# Side-chain swaps in a nanobody directed at a bacterial DUF4258 protein

Target, a bacterial DUF4258 domain-containing protein (possibly a single domain of it): MPLNIEIIGSLAAGDQIALKRHSIVRMRQRRISADEVKEALLSCRLIEDYPTDRPLPSGLVLGYTANDRVIHVVVAIDEDEPMLWVITVYEPTIDEWEEGFDRRRTV

Starting nanobody, numbered sequentially along the chain: QVQLQESGGGLVQAGGSLRLSCAASGNISSILEMGWYRQAPGKEREFVAGIEFGIIFYADSVKGRFTISRDNAKNTVYLQMNSLKPEDTAVYYCAAGTRNPFFDYWGQGTQVTVSS

Modelled complex:
């Protein structure tokens, strides 16, 4: 099944968020706080879906912080625990993404 | 199921250069980042350089001397190491991060030895 945005928002609101070890390093390097990640996840939009990923289905979501910073979050969802896993987080660049940051540039 | 194969290590004199390569195979579409770590005897493994979503990061100790690059057609990442110092002596590991929340993939390592 495709990733459910409502489940992502619900898990984030309930503070059911876990960080992959590398995402903490990337957040520090990119100066993205845990609060900003939660803000983005609360009202995010799914822009890529990987429903057959193992061990957990995953996706790429686009969200905004309270200060209108745009970030992408790679997530995986464990519906059984439940838990929202943050795999990595970054600010998308116009070099890699079209304006609006929801579609990859070709070539 | 990602396999990483490193090459290019060896013995070099201080001030010299080496180029490491890491070729990825298997489920390469799941790879979000590739990079290099190193471990000297008696020390913990440390980050050297990485590429994630087109963005490059370096450890402070190698900035200006090492350059990471990626050939997407070959699914290969390179580490050009210039102005090598004896303190760069270590086993260098290629690593790939995927969407798997629980672990990353690692190569077997390649020895780099810098003699004074």
């Amino acid at each position: 099944m495709p990733l459910n945005i409502e489940i992502i928002g619900s898990l984030a609101a309930g503070d059911q968020i876990a960080l992959k070890r590398h995402s903490i390093v990337r957040m520090r390097q990119r100066r993205i706080s845990a609060d900003e990640v939660k803000e983005a996840l609360l009202s995010c939009r799914l822009i890529e879906d990987y429903p057959t990923d193992r061990p957990l289905p995953s996706g790429l979501v686009l969200g905004y912080t309270a200060n209108d910073r745009v970030i992408h979050v790679v997530v995986a969802i464990d519906e059984d625990e439940p838990m929202l896993w943050v795999i990595t987080v970054y600010e998308p660049t116009i070099d890699e993404w079209e304006e609006g940051f929801d579609r990859r540039r070709t070539v | 199921q990602v396999q990483l194969q490193e090459s290019g290590g060896g013995l070099v004199q201080a001030g010299g250069s080496l180029r490491l390569s890491c070729a990825a195979s298997g489920n390469i579409s799941s790879i979000l980042e590739m990079g290099w770590y190193r471990q000297a005897p008696g020390k913990e493994r440390e980050f050297v350089a990485g590429i994630e979503f087109g963005i490059i990061f370096y450890a402070d100790s190698v900035k200006g001397r090492f350059t990471i690059s990626r050939d997407n057609a070959k699914n290969t990442v390179y580490l050009q190491m210039n102005s090598l110092k004896p303190e760069d002596t270590a086993v260098y590991y290629c690593a790939a991060g995927t969407r798997n929340p629980f672990f990353d993939y690692w190569g077997q390592g390649t020895q780099v030895t810098v003699s004074s």

All structures and binding changes reported here were predicted by a computational model rather than observed.

## 1. Phe53Ile + Asp104Glu

The Phe53Ile + Asp104Glu mutant was inferior by the score to the starting design, which remained the incumbent. In the binder's CDR2, Phe53 had rested against target strand residues Thr88 and Tyr90. In CDR3, Asp104 had formed a salt bridge with target Lys20 and a hydrogen bond with His22. Glutamate keeps the charge but reaches farther, which may have disturbed that geometry, although the mutant could not be placed reliably enough to tell.

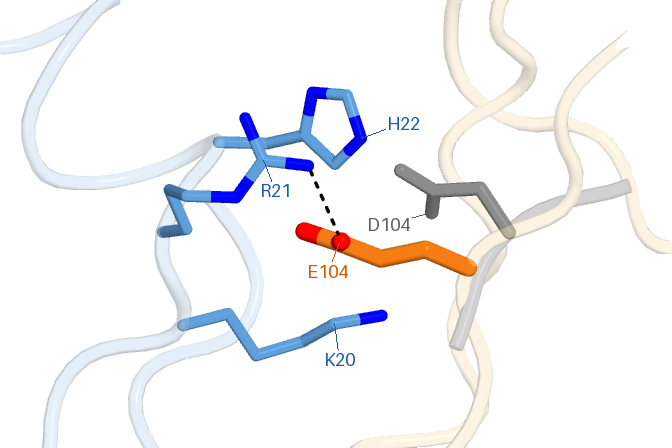
Asp104Glu near target Lys20, Arg21 and His22, with the old side chain gray, the new one orange and target residues blue. Only one of the repeated predictions is pictured each time, with dashes for its possible hydrogen bonds; a bond that most other predictions lack is treated as absent in the text.

## 2. Leu32Phe + Arg99Lys

Leu32Phe + Arg99Lys was predicted to impair binding severely. Binder Leu32, in CDR1, had touched target Val74. Arg99, in CDR3, had lain against target Tyr50, Ser58 and Val74, with a salt bridge to Asp53 and a hydrogen bond to Ser58. No dependable binding mode emerged. Lysine retains the charge but lacks arginine's flat, multiply hydrogen-bonding tip, and the larger phenylalanine may also have crowded Val74.

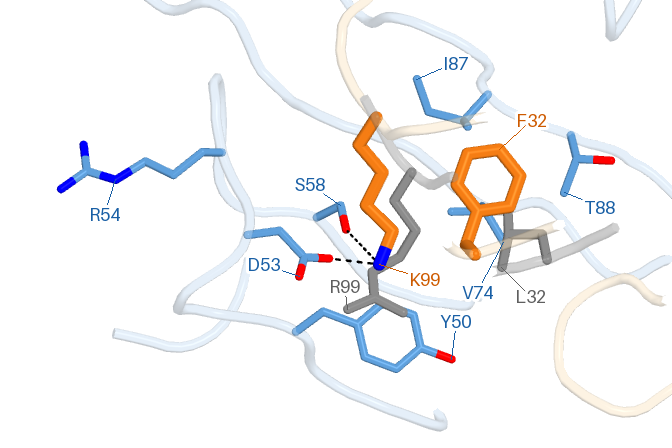
Arg99Lys and Leu32Phe with target residues including Tyr50, Asp53, Ser58 and Val74.

## 3. Pro101Arg + Phe102Leu

By the score, Pro101Arg + Phe102Leu was far inferior to the incumbent. These CDR3 neighbours had covered a hydrophobic patch on the target, Pro101 meeting Pro55, Trp85 and Ile87, and Phe102 meeting Pro55, Leu56 and Trp85. The mutant's position was uncertain. Replacing a rigid ring with a long, charged chain, while shrinking the aromatic beside it, plausibly spoiled the fit to this nonpolar surface.

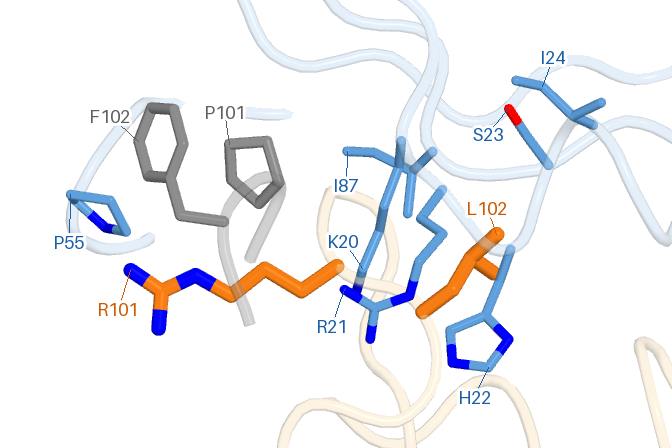
Pro101Arg and Phe102Leu, with the mutant laid onto the earlier design's pose, shown with target residues including Lys20, His22, Pro55 and Ile87.

## 4. Phe53Val + Gly97His

Phe53Val + Gly97His was predicted to improve binding and became the incumbent. The smaller Val53 kept the contact with target Tyr90 but gave up Thr88. In CDR3, Gly97 had made no consistent contact, whereas His97 leaned against His22 in the target's helix. Binder Glu52 also gained a hydrogen bond to His22. Fuller engagement of that histidine may explain the gain, but neither swap was tested alone.

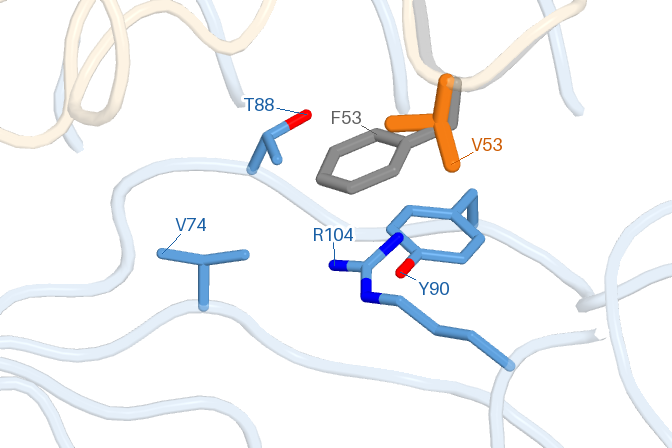
Phe53Val with target Val74, Thr88, Tyr90 and Arg104.

## 5. Val53Ile + Phe102Val

The Val53Ile + Phe102Val mutant proved inferior by the score. Binder Ile53 met target Tyr90 just as valine had. Val102, however, made no lasting contact where phenylalanine had reached target Pro55, Leu56 and Trp85. The short side chain probably left that patch uncovered, though isoleucine at 53 had also been present in mutant 1 and could have contributed.

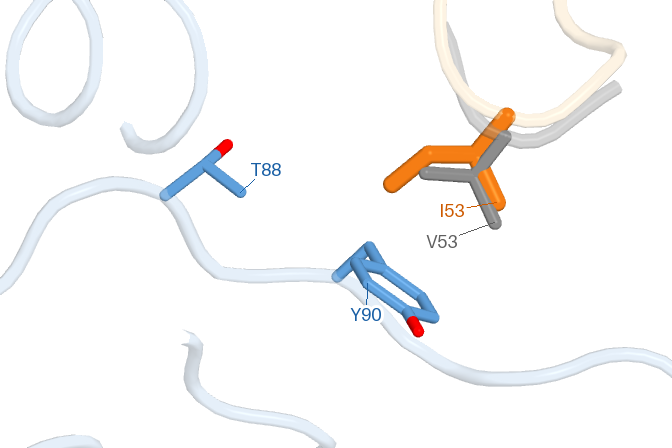
Val53Ile beside target Thr88 and Tyr90.

## 6. Ile55Phe + Phe57Val

Predicted binding was essentially unchanged by Ile55Phe + Phe57Val, and the incumbent was retained. In CDR2, Phe55 settled against target Arg30, which isoleucine had only grazed, while Val57 largely withdrew from Arg26 and Gln29. Binder Leu32 lost its contact with target Val74, and Glu52 lost its hydrogen bond to His22 and its packing against Arg26. The new aromatic contact may have offset these losses.

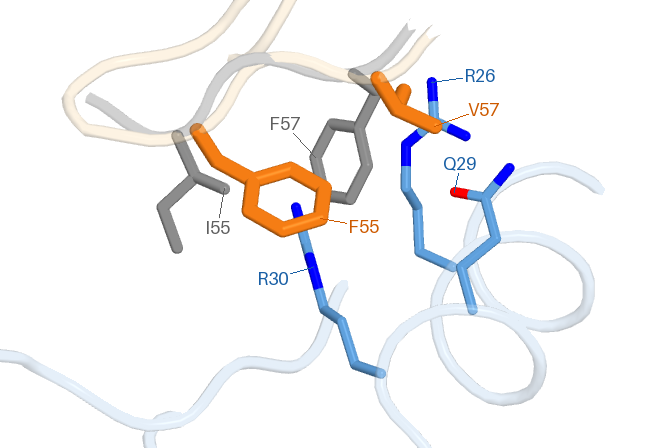
Phe57Val and Ile55Phe beside target Arg26, Gln29 and Arg30.

## 7. Glu52Ser + Arg99Asn

A large impairment of binding was predicted for Glu52Ser + Arg99Asn. Binder Glu52, in CDR2, had formed salt bridges with target Arg26 and Arg30 and hydrogen bonds with His22 and Thr88. Both replacements were shorter and neutral, so charge pairing with the target's basic helix and with its Asp53 was removed at once. This probably explains why no trustworthy complex was obtained.

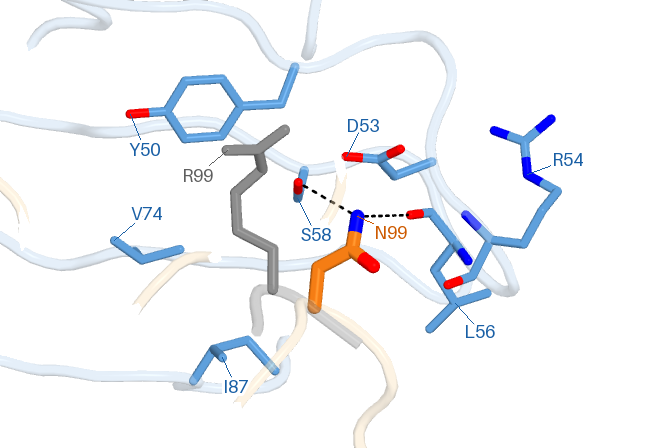
Arg99Asn with target residues including Tyr50, Asp53, Ser58 and Val74.

## 8. Glu33Gln + Arg99Ile

Glu33Gln + Arg99Ile was markedly inferior by the score. Binder Glu33, in CDR1, had paired with target Arg26 and hydrogen-bonded to His22. Glutamine preserves its size but not its charge. Isoleucine at 99 offers nonpolar surface but cannot reproduce arginine's bonds to target Asp53 and Ser58. Either loss could have mattered, and the binding mode was unresolved.

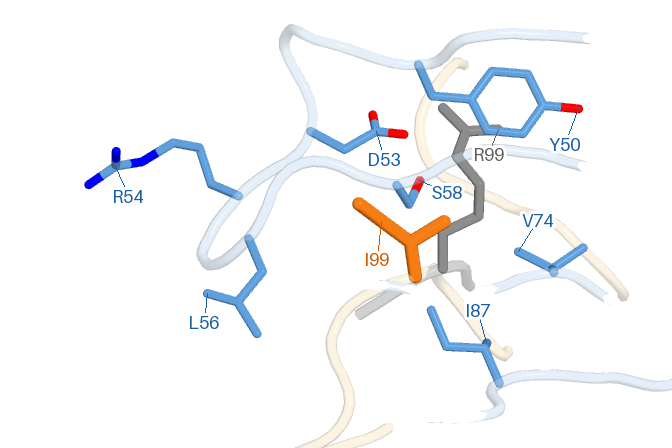
Arg99Ile with target residues including Tyr50, Asp53, Ser58 and Val74.

## 9. Glu33Gln + Phe102Gly

Binding was predicted to be heavily impaired by Glu33Gln + Phe102Gly. The model found no convincing placement, even with binder Arg99 intact. Glycine removed the whole side chain that had met target Pro55, Leu56 and Trp85, and may have loosened CDR3. The separate cost of neutralizing Glu33, the partner of target Arg26, therefore remained unknown.

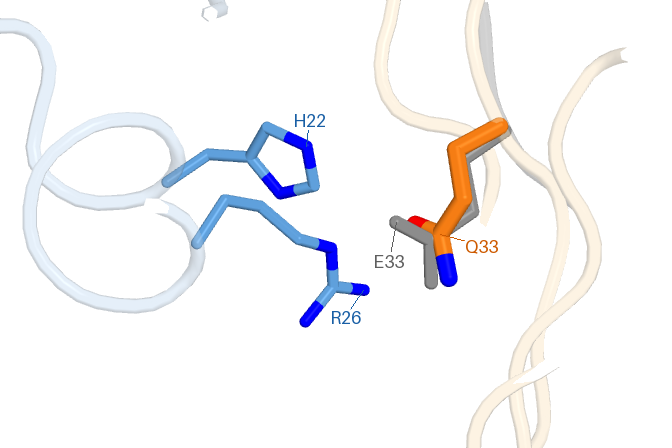
Glu33Gln beside target His22 and Arg26.

## 10. Arg99Asn + Pro101Leu

The score rated Arg99Asn + Pro101Leu as far inferior to the incumbent. Binder Pro101 had nestled against target Pro55, Ala76 and Trp85. Leucine is also nonpolar, but it is bulkier and does not constrain the backbone. Asparagine at 99 again removed the charge facing target Asp53. With no reliable structure, the effects could not be separated.

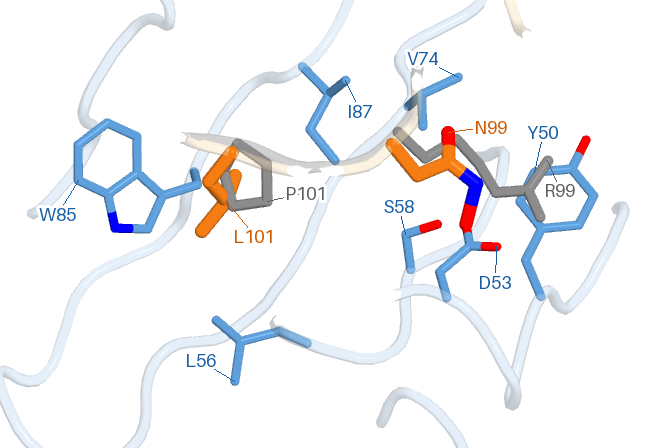
Pro101Leu and Arg99Asn with target residues including Tyr50, Asp53, Ser58 and Trp85.

## 11. Ile28Thr + Phe57Glu

Ile28Thr + Phe57Glu was superior by the score and replaced the incumbent. Binder position 28, in CDR1, had no persistent target contact before or after. Glu57 kept phenylalanine's contact with target Gln29 and exchanged that with Arg26 for a salt bridge to Arg30. Charge complementarity with the helix was the likeliest benefit, although the swap was not isolated.

Nearby contacts also shifted. Binder framework residue Phe47 met target Arg26, and Val53 reached target Glu96 and Trp97. Binder Glu52 lost its interactions with His22 and Arg26.

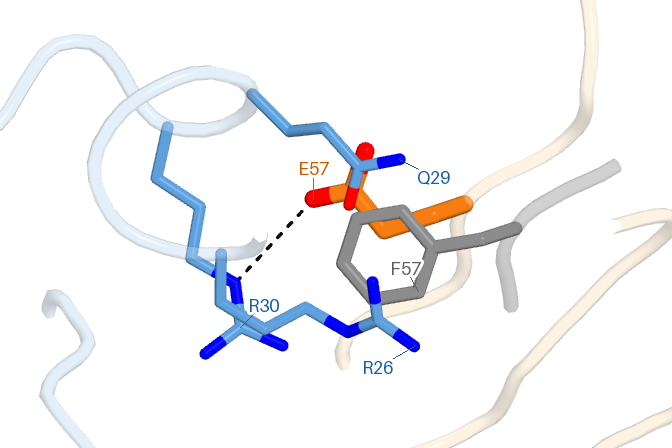
Phe57Glu beside target Arg26, Gln29 and Arg30.

## 12. Glu57Gln + Thr98Tyr

Glu57Gln + Thr98Tyr was predicted to impair binding. Binder Gln57 still touched target Gln29, but the salt bridge to Arg30 became a hydrogen bond. Tyr98, in CDR3, kept threonine's backbone hydrogen bond to target Lys20.

Binder Leu32 gained contact with target Ile87 and Thr88, while Arg99 lost its packing against Ser58, and Pro101 traded Pro55 and Ala76 for Leu56. The lost charge, the CDR3 rearrangement or both may have been responsible.

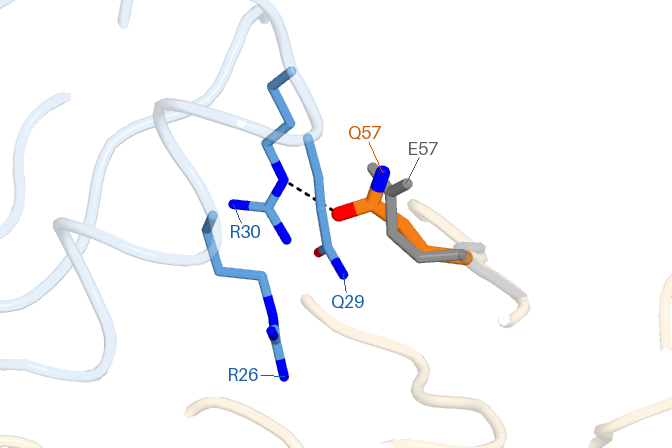
Glu57Gln beside target Arg26, Gln29 and Arg30.

## 13. His97Asn + Phe103Trp

An improvement in binding was predicted for His97Asn + Phe103Trp, which became the incumbent. Binder His97 had by then both touched and hydrogen-bonded to target His22. Asn97 preserved these interactions and added a hydrogen bond to Lys20. Also in CDR3, Trp103 made a backbone hydrogen bond to Lys20, which phenylalanine had only brushed. Closer polar contact around target Lys20 apparently outweighed the loss of the bond between binder Glu33 and His22.

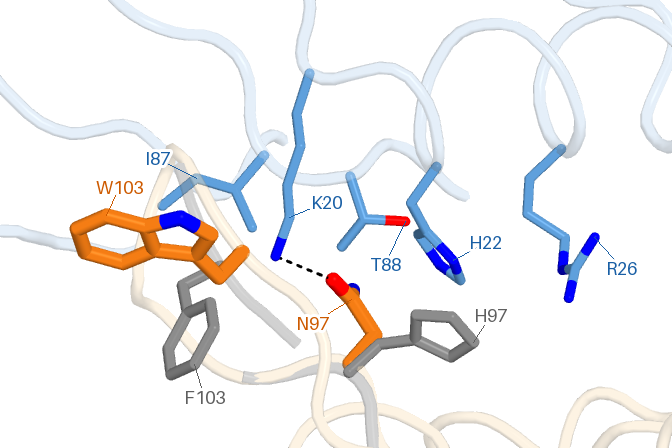
His97Asn and Phe103Trp with target residues including Lys20, His22 and Arg26.

## 14. Val53Pro + Asn97Thr

The Val53Pro + Asn97Thr mutant was greatly inferior by the score. Binder Pro53 retained target Glu96 but lost Tyr90 and Trp97. Thr97 still touched target His22, without asparagine's hydrogen bonds to it and Lys20. Binder Glu33 regained its bond to His22, but Glu52 left Thr88 and Phe47 left Arg26. Proline may have distorted CDR2, while threonine's hydroxyl seemed a poor substitute for the longer amide.

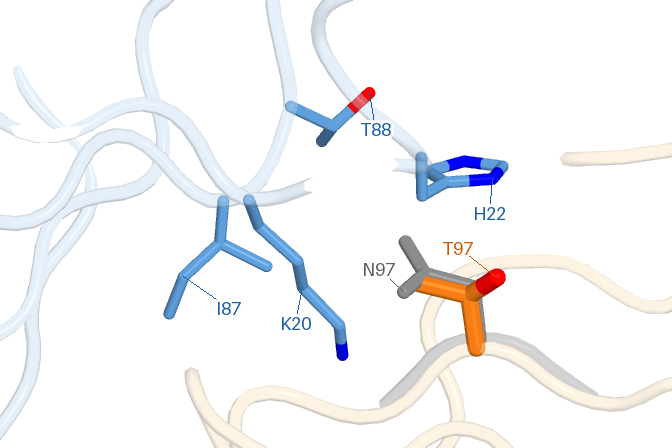
Asn97Thr with target Lys20, His22, Ile87 and Thr88.

## 15. Thr98Asp + Asn100Phe

Thr98Asp + Asn100Phe was predicted to impair binding substantially. Both original CDR3 residues had made backbone hydrogen bonds to target Lys20, and Asn100 had also touched Pro55. Such bonds depend on loop shape, which the new charge or the bulky ring may have altered. The mutant's placement was too uncertain for its contacts to explain the result.

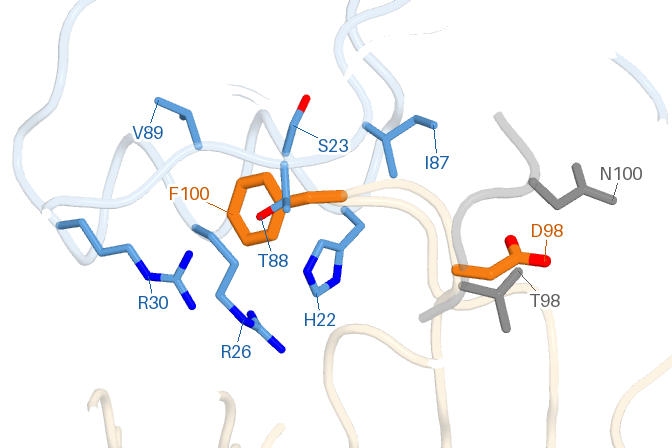
Asn100Phe and Thr98Asp, with the mutant laid onto the earlier design's pose, shown with target residues including His22, Arg26, Arg30 and Thr88.

## 16. Asn97Phe + Arg99His

By the score, Asn97Phe + Arg99His was much inferior to the incumbent. Binder Phe97 lay against target His22 but could not supply asparagine's side-chain hydrogen bonds. His99 touched target Tyr50 and Asp53, with a hydrogen bond in place of the salt bridge, and no longer reached Ser58 or Val74.

Binder Tyr37, in the framework, and Trp103 lost their bonds to target Arg26 and Lys20, respectively. New contacts from binder Leu32 to Ile87 and from Glu33 to His22 evidently did not make up for the thinner polar network.

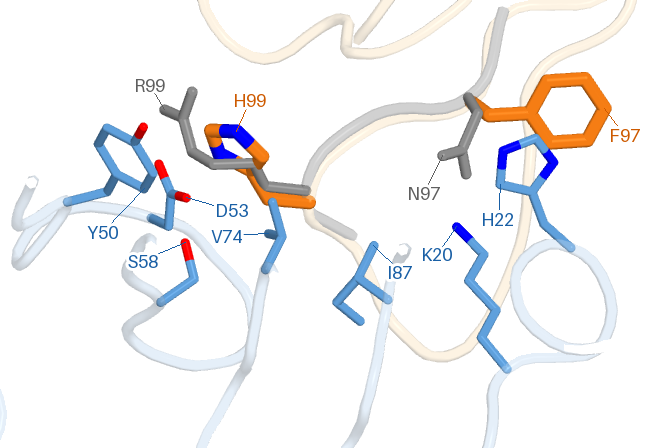
Arg99His and Asn97Phe with target residues including Lys20, His22, Tyr50 and Asp53.

## 17. Ile55Leu + Phe102Asn

Ile55Leu + Phe102Asn was predicted to impair binding sharply. Binder Ile55 had rested against target Tyr90, and leucine was a conservative replacement. Asn102 was the more probable cause, since it offered a small polar group to target Pro55, Leu56 and Trp85. No credible binding mode was available to check this.

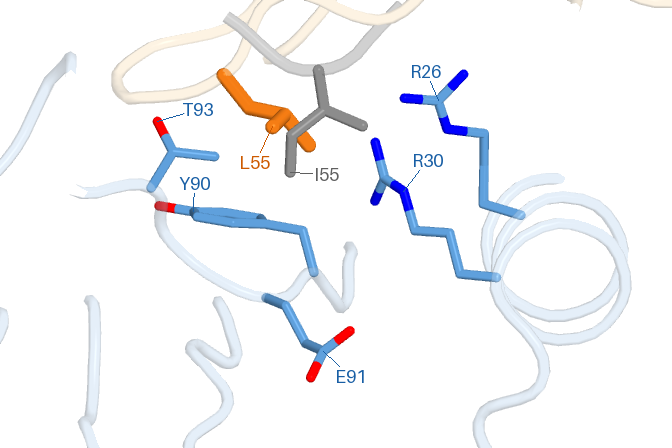
Ile55Leu with target residues including Arg30, Tyr90 and Glu91.

## Final design and interface preferences

Mutant 13 was the best design overall, far superior by the score to the start, and its interface was predicted with confidence. It carried Ile28Thr + Phe53Val + Phe57Glu + Gly97Asn + Phe103Trp.

Final sequence: QVQLQESGGGLVQAGGSLRLSCAASGNTSSILEMGWYRQAPGKEREFVAGIEVGIIEYADSVKGRFTISRDNAKNTVYLQMNSLKPEDTAVYYCAANTRNPFWDYWGQGTQVTVSS

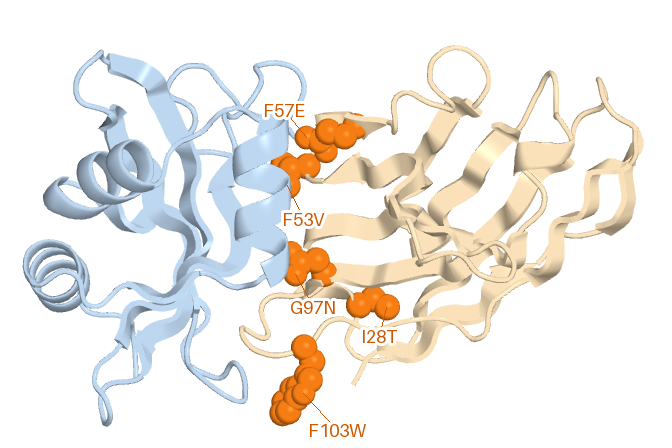
The final complex, with the target pale blue, the binder pale orange and side chains that differ from the start as orange spheres.

Because swaps came in pairs, preferences at single positions were inferred. In CDR3, the predictions favored arginine at 99, spanning target Tyr50, Asp53, Ser58 and Val74. They also favored Pro101 and the aromatic Phe102 over the hydrophobic patch around target Pro55, Leu56 and Trp85. Every mutant altering one of these binder positions was inferior.

Against target Arg26 and Arg30, the predictions favored glutamates at binder positions 33, 52 and 57. Around target Lys20 and His22, they favored the compact amide of Asn97, the acidic Asp104 and backbone hydrogen bonds from Thr98, Asn100 and Trp103. Modest nonpolar side chains suited the rest, with binder Val53 and Ile55 at target Tyr90 and Leu32 at Val74.

The predictions argued against neutralizing the binder's glutamates, replacing Arg99 even with lysine, exchanging Pro101, shrinking Phe102, or giving up the hydrogen bonds at position 97.